Interviewer: The target is an archaeal DUF1858 domain-containing protein: MAKKQAKEQKTEKKQKRKGITKDMLIGEVVSNYPEAVEVLFKHGIHCIGCPMTAYESLEVGCKVHGMKDEDIDKMVKEMNEAEAKK

The starting antibody Fv, numbered sequentially along each chain, is: VH: EVQLVESGGGLVQPGGSLRLSCAASGFTIDDYTMHWVRQAPGKGLEWVASIIPRYGVTYYADSVKGRFTISADTSKNTAYLQMNSLRAEDTAVYYCARNDFRDFLNFGFDYWGQGTLVTVSS VL: DIQMTQSPSSLSASVGDRVTITCRASQSILNLLAWYQQKPGKAPKLLIYSASSLQSGVPSRFSGSRSGTDFTLTISSLQPEDFATYYCQQAYGYEDAMYTFGQGTKVEIK

Structure prediction before any mutation:
Amino acid sequence: MAKKQAKEQKTEKKQKRKGITKDMLIGEVVSNYPEAVEVLFKHGIHCIGCPMTAYESLEVGCKVHGMKDEDIDKMVKEMNEAEAKK
Amino acid sequence: EVQLVESGGGLVQPGGSLRLSCAASGFTIDDYTMHWVRQAPGKGLEWVASIIPRYGVTYYADSVKGRFTISADTSKNTAYLQMNSLRAEDTAVYYCARNDFRDFLNFGFDYWGQGTLVTVSS
Amino acid sequence: DIQMTQSPSSLSASVGDRVTITCRASQSILNLLAWYQQKPGKAPKLLIYSASSLQSGVPSRFSGSRSGTDFTLTISSLQPEDFATYYCQQAYGYEDAMYTFGQGTKVEIK
């Protein structure tokens, strides 16, 4: 009984902890992660309402704006932290 | 029920100014992208400007950039179009419209107002 | 700059006819295209989004398709209430070119 419930809760928490990743589409972030969108805006990603961003990943969009891999990883971490605080 | 109601159209001389309003009901504009689209008499549709009120993000067609300013007042659930330095070619019915920017698979404008006529003539 | 060219500019058809309207983009726009219907004195109404997806509440006689930069709106069996002007709209552009409408296709009954 208790062991089965703990396993199910662990599985659910593992799925919820997936969060935002750099291969996620910008449109997907805009649709589902409102606190993270403000982080995108702070890092200079302003065309959040442009339909084409629905086909660009965070990584691709950030590189177009001149961000290095290290900066992208830091931004994604900040995005996940912003969502966790809600 | 979703409604968009434009107002503020009228007759104005070239070089003049007008401010259009788009009063929204049945939804909060903070959750949507708001658009202005115009249609000259007997002509097709032309996108003018867009705003995402939640983030203050604005976009303008090249034909109006520098002359028109789109804005929003979330507390009044209203979007605005300030039109300055008006020209005869700005004569049109001005529609406001919306789309849900969170529905990234559907950028279609699902609701439109009735339009307000702006006539720029001497 | 993305231009959308509709053809034909106008057409006449009978109730029950299959009607086809074409919109060509001046460059690739993926499937970022919508179709609108506008009746005289009224605001446009969204019919199709993402090239082929039917908007909620729109009759199933309307359909959209894409072949490269050519997009097609089809009315499988024209009804009297389908008398209107139809516009395509690209949504591929960025910032000052974000949206462009085609010039319109007027559908007349008879």

Designer: Every structure and every effect on binding described here is computed rather than measured.

Interviewer: The first variant is light A91M+Y94T. What happens?

Designer: In CDR-L3, light Ala91 rests against target Pro51, while light Tyr94 contacts target Cys47 and Met52 and hydrogen-bonds to Glu56. The variant is a better predicted binder and becomes the parent sequence. Light Met91 still meets target Pro51, but light Thr94 only grazes target Cys50. Methionine may fill the space beside the proline better, though either substitution could be responsible.

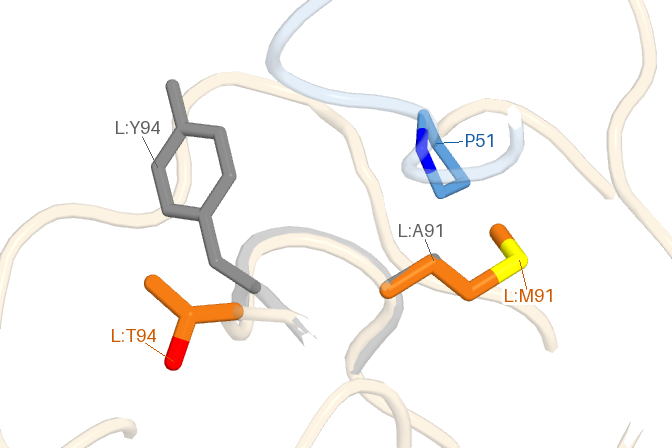
Light A91M+Y94T near target Pro51, with old side chains gray, new ones orange and target residues blue. Dashes in these pictures mark polar contacts in a single prediction; the discussion ignores those that don't recur across predictions.

Interviewer: What about heavy R102D + light M98W?

Designer: Heavy Arg102 touches target Ser31 and hydrogen-bonds to it through its own backbone; light Met98 lies against target Cys50. The calculation strongly disfavors the pair. No reliable complex emerges, so crowding by tryptophan or trouble from the charge reversal remains conjecture.

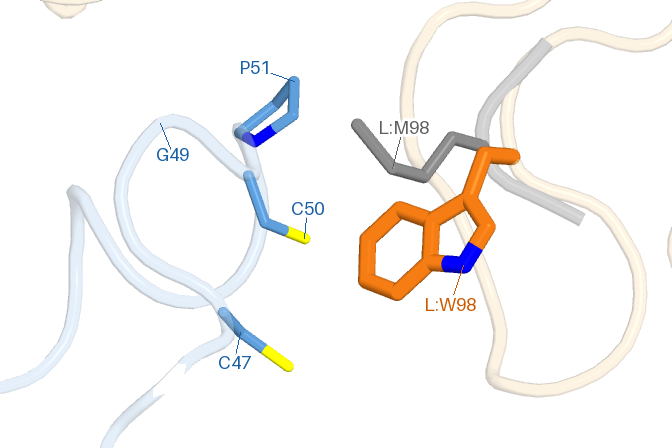
Light M98W with target Cys47, Gly49, Cys50 and Pro51.

Interviewer: And heavy D31L + light Y92G?

Designer: Heavy Asp31 has no consistent contact, and light Tyr92 leans on target Met52. The modelled interaction gets stronger, so both substitutions are kept. Light Gly92 hardly reaches that methionine, but light Leu30 now settles against it. Removing the ring may make room for CDR-L1.

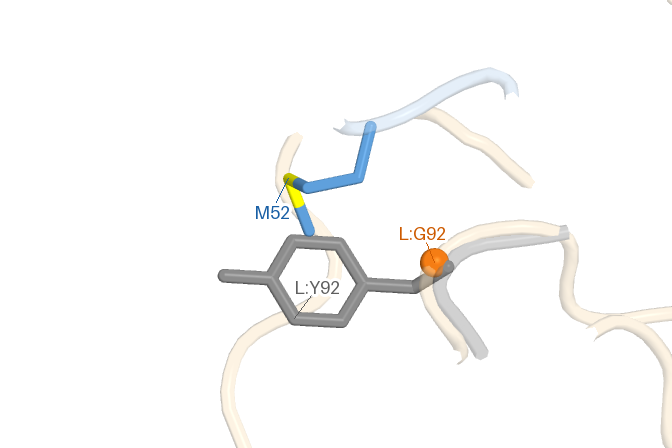
Light Y92G beside target Met52.

Interviewer: What does heavy D30V + light G92Y do?

Designer: Heavy Asp30 makes no lasting contact, and light Gly92 skims target Met52. This variant is a poorer predicted binder. The restored tyrosine regains the methionine while light Leu30 loses it. That supports competition between the two, although the heavy substitution may contribute.

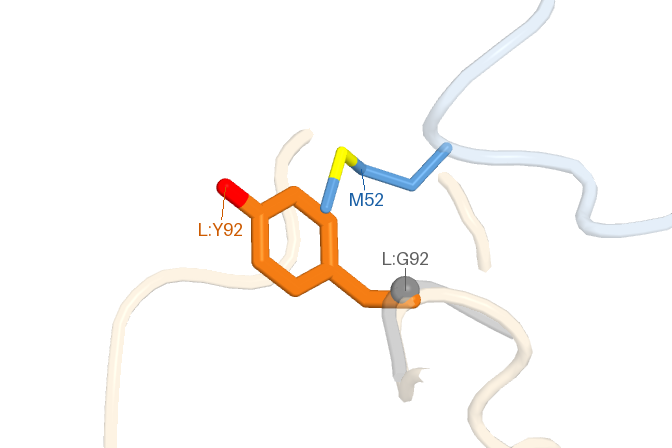
Light G92Y beside target Met52.

Interviewer: How does heavy L105V + light G92K fare?

Designer: Heavy Leu105, in CDR-H3, brushes target Tyr55, as light Gly92 does target Met52. By the model, the variant is much less likely to bind. Its placement is uncertain, so contacts cannot explain why.

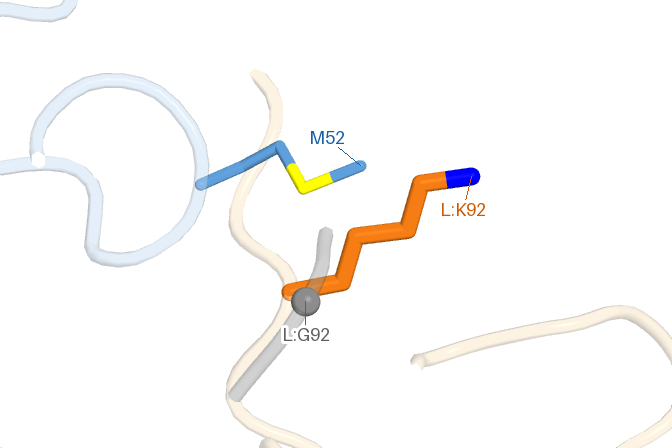
Light G92K near target Met52.

Interviewer: And light G92V+E95F?

Designer: Light Gly92 has only its faint contact with target Met52, but light Glu95 lies against target His46 and Cys47 and hydrogen-bonds to the latter's backbone. The pair is expected to reduce affinity sharply, and gives no dependable structure. Phenylalanine cannot make that side-chain hydrogen bond, and valine may crowd the loop.

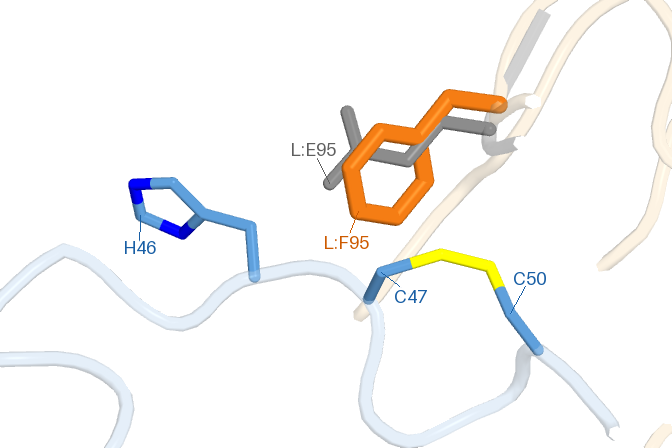
Light E95F overlaid on the parent's pose, with target His46, Cys47 and Cys50.

Interviewer: What comes of heavy T33I + light A97S?

Designer: Neither heavy Thr33, in CDR-H1, nor light Ala97, in CDR-L3, consistently touches the target. The calculation favors the variant, which becomes the parent sequence. Heavy Ile33 just reaches target Gly49, and light Ser97 stays unengaged. Heavy Phe101 gains target Val37 and Ile48, and heavy Phe104 gains target Ser31, while some other packing is lost. The benefit may therefore be indirect, through a resettling of CDR-H3.

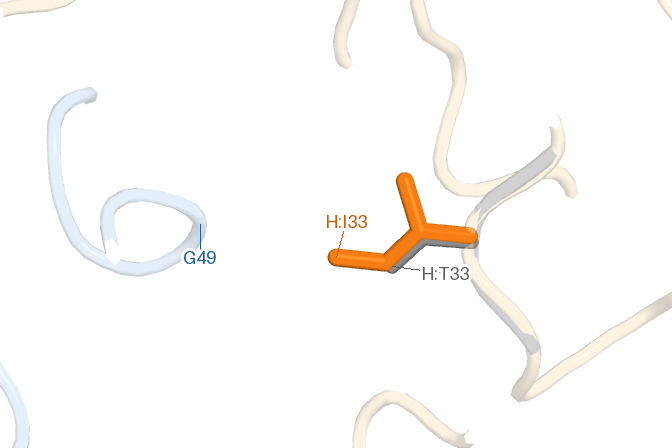
Heavy T33I near target Gly49.

Interviewer: What about heavy F104R + light I29L?

Designer: Heavy Phe104 covers target Gly27, Glu28 and Ser31; light Ile29 grazes target Met52. The modelled interaction gets much weaker. Heavy Arg104 keeps target Gly27 and Glu28 and adds a backbone hydrogen bond to target Tyr55, but loses Ser31. Light Leu29 behaves like its predecessor. A flat ring probably suits the helix surface exposed by glycine better than a flexible, charged chain.

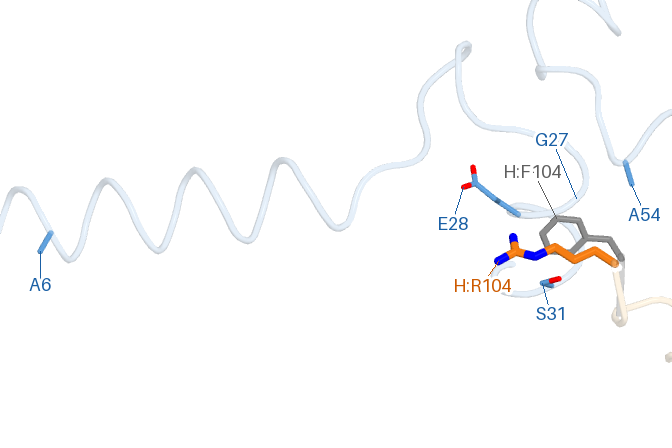
Heavy F104R with target Gly27, Glu28, Ser31 and Ala54.

Interviewer: And heavy F104D + light S53G?

Designer: Heavy Phe104 starts on that same patch, while light Ser53, in CDR-L2, has no regular partner. The result is a far poorer predicted binder. Neither new residue holds the target, and heavy Phe101 and Arg102 lose contacts too, despite added packing elsewhere. Aspartate offers little nonpolar surface and may be repelled by target Glu28.

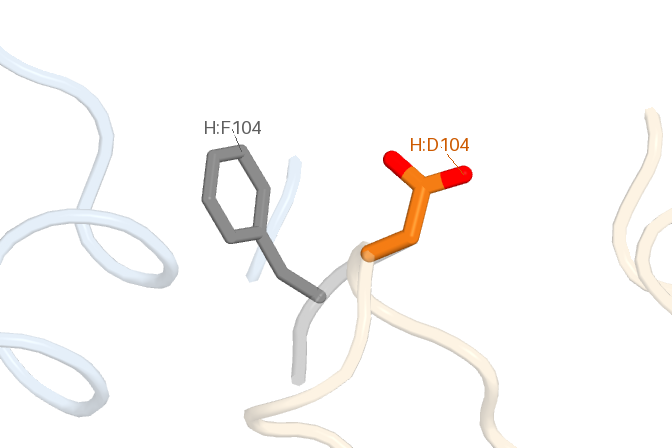
Heavy F104D, with no target residue near enough to be drawn.

Interviewer: How about heavy Y59F+F104L?

Designer: Heavy Tyr59, in CDR-H2, hydrogen-bonds to the target backbone at His46 and Gly49; heavy Phe104 covers its helical patch. This pair is heavily disfavored by the calculation. Heavy Phe59, lacking the hydroxyl, simply rests on target Cys50. Heavy Leu104 meets target Gly27 and Tyr55, with a backbone hydrogen bond to the latter. Heavy Arg54 and Tyr55 also lose polar contacts, so poorer anchoring of CDR-H2 may compound the loss of the ring.

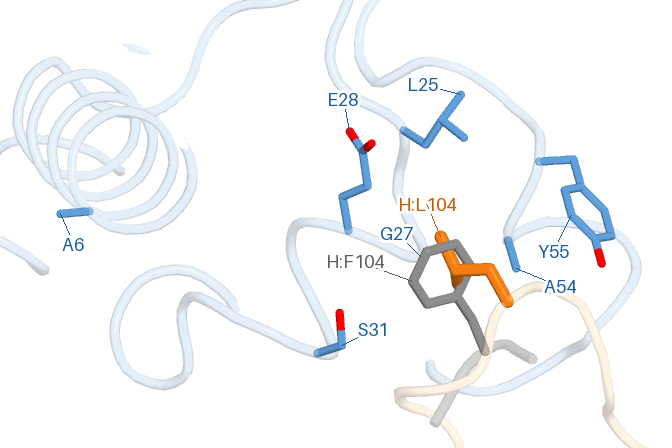
Heavy F104L with target Gly27, Glu28, Ser31 and Tyr55.

Interviewer: What happens with light S53D+T94I?

Designer: Light Ser53 is unengaged, and light Thr94 skims target Cys50. Predicted binding is essentially unchanged, so the parent sequence stays. Light Asp53 forms a salt bridge with target Lys3, CDR-H3 reaches target Lys7 and Lys10, and light Ile94 brushes target Cys47 and Cys50. The target's lysine-rich N-terminal stretch may be too mobile for such contacts to add much.

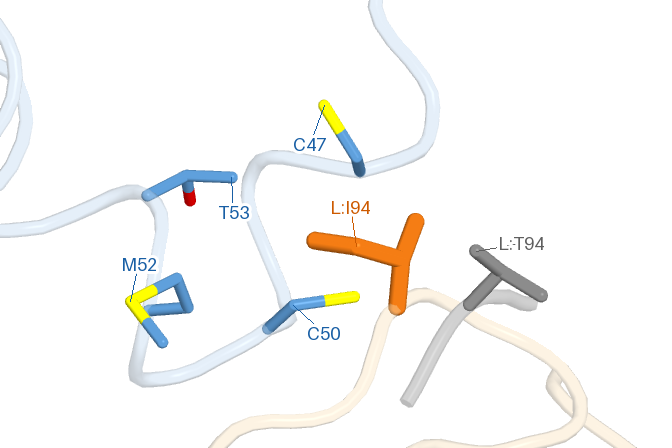
Light T94I with target Cys47, Cys50, Met52 and Thr53.

Interviewer: And heavy F104S + light Y49R?

Designer: Heavy Phe104 lies over target Gly27, Glu28 and Ser31, whereas light Tyr49 is a framework residue without stable contact. The model makes this variant far less likely to bind. Heavy Ser104 only grazes target Gly27, Ser31 and Ala54, and light Arg49 finds no partner. Serine is probably too small to replace the ring.

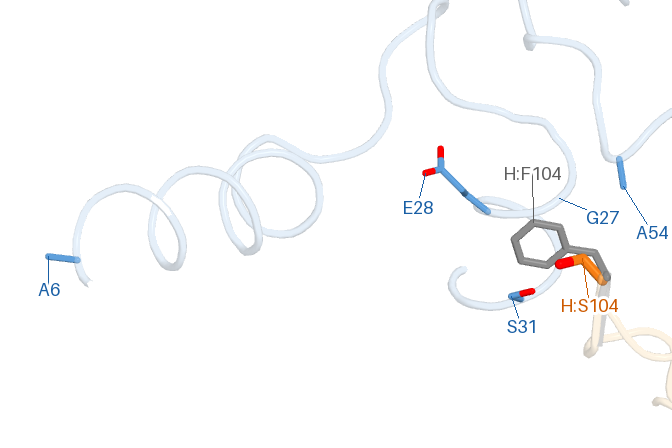
Heavy F104S with target Gly27, Glu28, Ser31 and Ala54.

Interviewer: What does heavy R54E+L105V do?

Designer: Heavy Arg54, in CDR-H2, forms a salt bridge with target Glu35; heavy Leu105 has no persistent contact in this parent sequence. A large reduction in affinity is expected. Neither replacement engages the target. Turning an attractive charge pair into a repulsive one is a plausible cause, but heavy L105V also appears in an earlier disfavored variant and may share the blame.

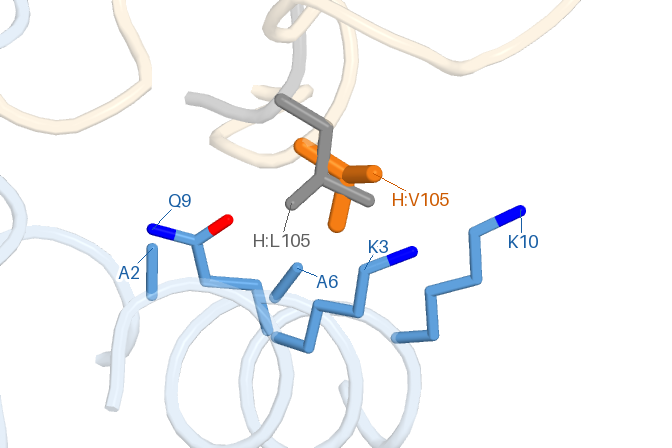
Heavy L105V with target Lys3, Ala6, Gln9 and Lys10.

Interviewer: How does heavy L105F + light L32K fare?

Designer: Heavy Leu105 is unengaged, while light Leu32, in CDR-L1, nestles against target Pro51, Met52 and Tyr55. The modelled interaction weakens greatly. Heavy Phe105 reaches target Leu25, Gly27, Ala54 and Tyr55, and light Lys32 keeps the leucine's partners while adding hydrogen bonds to the target backbone. However, heavy Phe104 loses target Glu28 and Ser31, and light Leu30 loses target Met52. Burying a charge and disturbing neighbors may cost more than the new contacts repay.

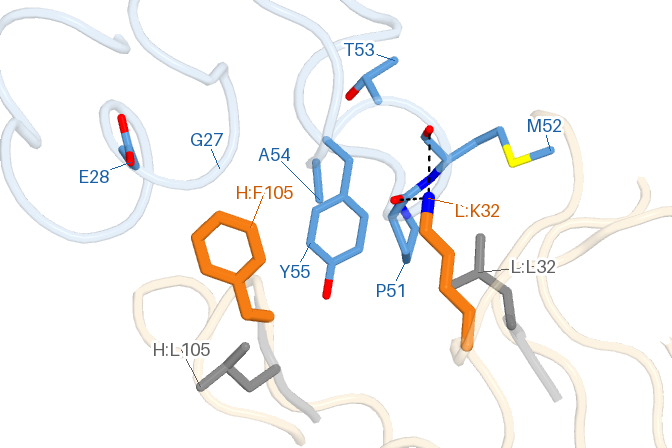
Heavy L105F + light L32K with target Gly27, Pro51, Met52, Ala54 and Tyr55.

Interviewer: And light L32P+Y99L?

Designer: Light Leu32 occupies that same nonpolar patch, and light Tyr99 lightly touches target Pro51. This is a much poorer predicted binder, with no trustworthy bound arrangement. Proline may distort CDR-L1 as well as removing the leucine's packing.

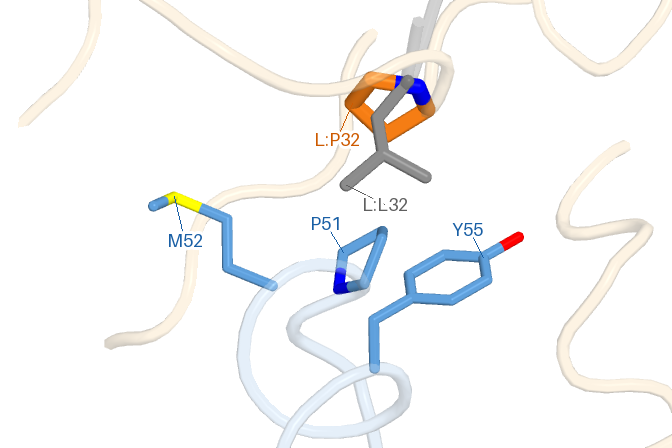
Light L32P with target Pro51, Met52 and Tyr55.

Interviewer: What about heavy L31K+I52Q?

Designer: Heavy Leu31 grazes target Pro34, and heavy Ile52 skims target Phe41 and Gly49. The calculation disfavors the pair by a wide margin. Neither new residue keeps contact, the heavy Arg54 salt bridge disappears, and heavy Tyr55 and Tyr59 lose their hydrogen bonds to target Pro34 and Gly49, respectively. One or both nonpolar residues may help position CDR-H2.

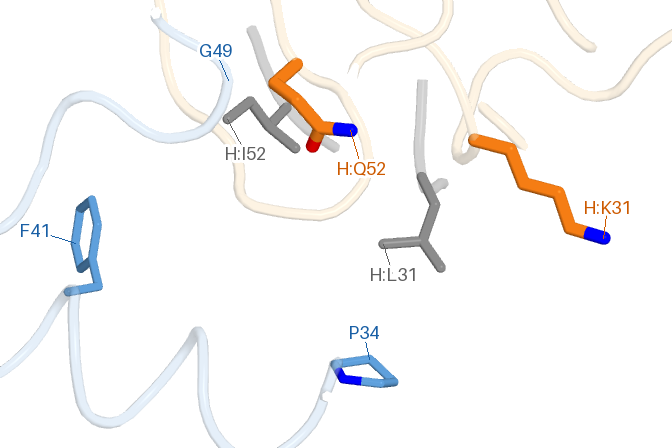
Heavy L31K+I52Q with target Pro34, Phe41 and Gly49.

Interviewer: And heavy Y55F + light L32A?

Designer: Heavy Tyr55 hydrogen-bonds to the backbone of target Pro34 and lies along Val37, Glu38 and Phe41. Light Leu32 contacts target Pro51, Met52 and Tyr55. Binding is far less likely, by the model, and no convincing complex forms. The missing hydroxyl, the shortened leucine or both could account for it.

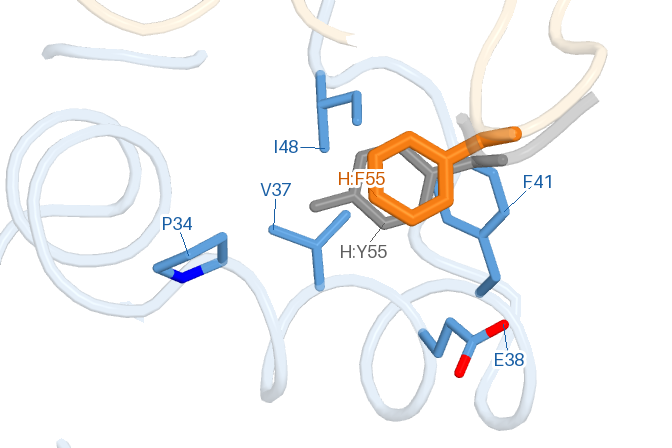
Heavy Y55F with target Pro34, Val37, Glu38, Phe41 and Ile48.

Interviewer: Which design comes out best overall?

Designer: The one carrying heavy D31L+T33I and light A91M+Y92G+Y94T+A97S. It is a far better predicted binder than the start, although confidence in its modelled interface is only moderate. Its sequence is: VH: EVQLVESGGGLVQPGGSLRLSCAASGFTIDLYIMHWVRQAPGKGLEWVASIIPRYGVTYYADSVKGRFTISADTSKNTAYLQMNSLRAEDTAVYYCARNDFRDFLNFGFDYWGQGTLVTVSS VL: DIQMTQSPSSLSASVGDRVTITCRASQSILNLLAWYQQKPGKAPKLLIYSASSLQSGVPSRFSGSRSGTDFTLTISSLQPEDFATYYCQQMGGTEDSMYTFGQGTKVEIK

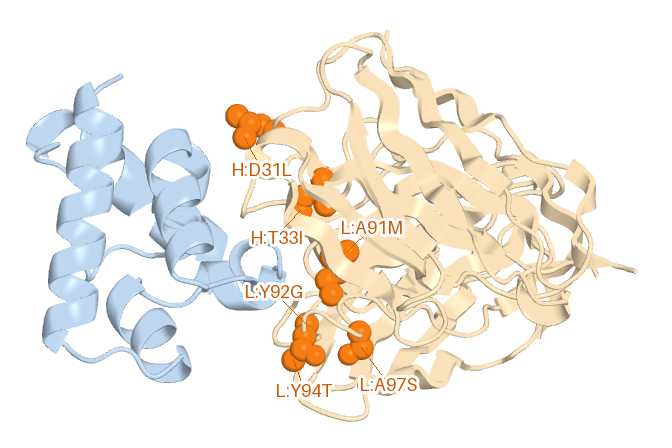
The whole final complex, with the target pale blue, the binder pale orange and side chains that differ from the start as orange spheres.

Interviewer: So what does this target want from a binder?

Designer: The substitutions come in pairs, so preferences at single positions are inferences. On the heavy chain, the predictions favor aromatic rings in CDR-H3: Phe104 over target Gly27, Glu28 and Ser31, with Phe101 against target Val30, Val37 and Ile48. They also favor polar anchors in CDR-H2, where heavy Tyr55 and Tyr59 bond to the target backbone and heavy Arg54 pairs with target Glu35. Nonpolar residues at heavy 31, 33 and 52 appear to support these loops.

On the light chain, they favor nonpolar Leu30, Leu32 and Met91 around target Pro51 and Met52, with glycine at light 92 leaving room. Light Glu95 bonds to the backbone of target Cys47, and light Met98 rests on target Cys50. Light 94 seems to accept threonine or isoleucine.

The predictions argue against replacing heavy Phe104 with a nonaromatic residue, removing the anchoring hydroxyls, reversing the charge at heavy 54, enlarging light 92, or putting a small or charged residue at light 32. Extra contacts bring no predicted gain here when they reach the target's N-terminal lysines or come at the expense of existing packing.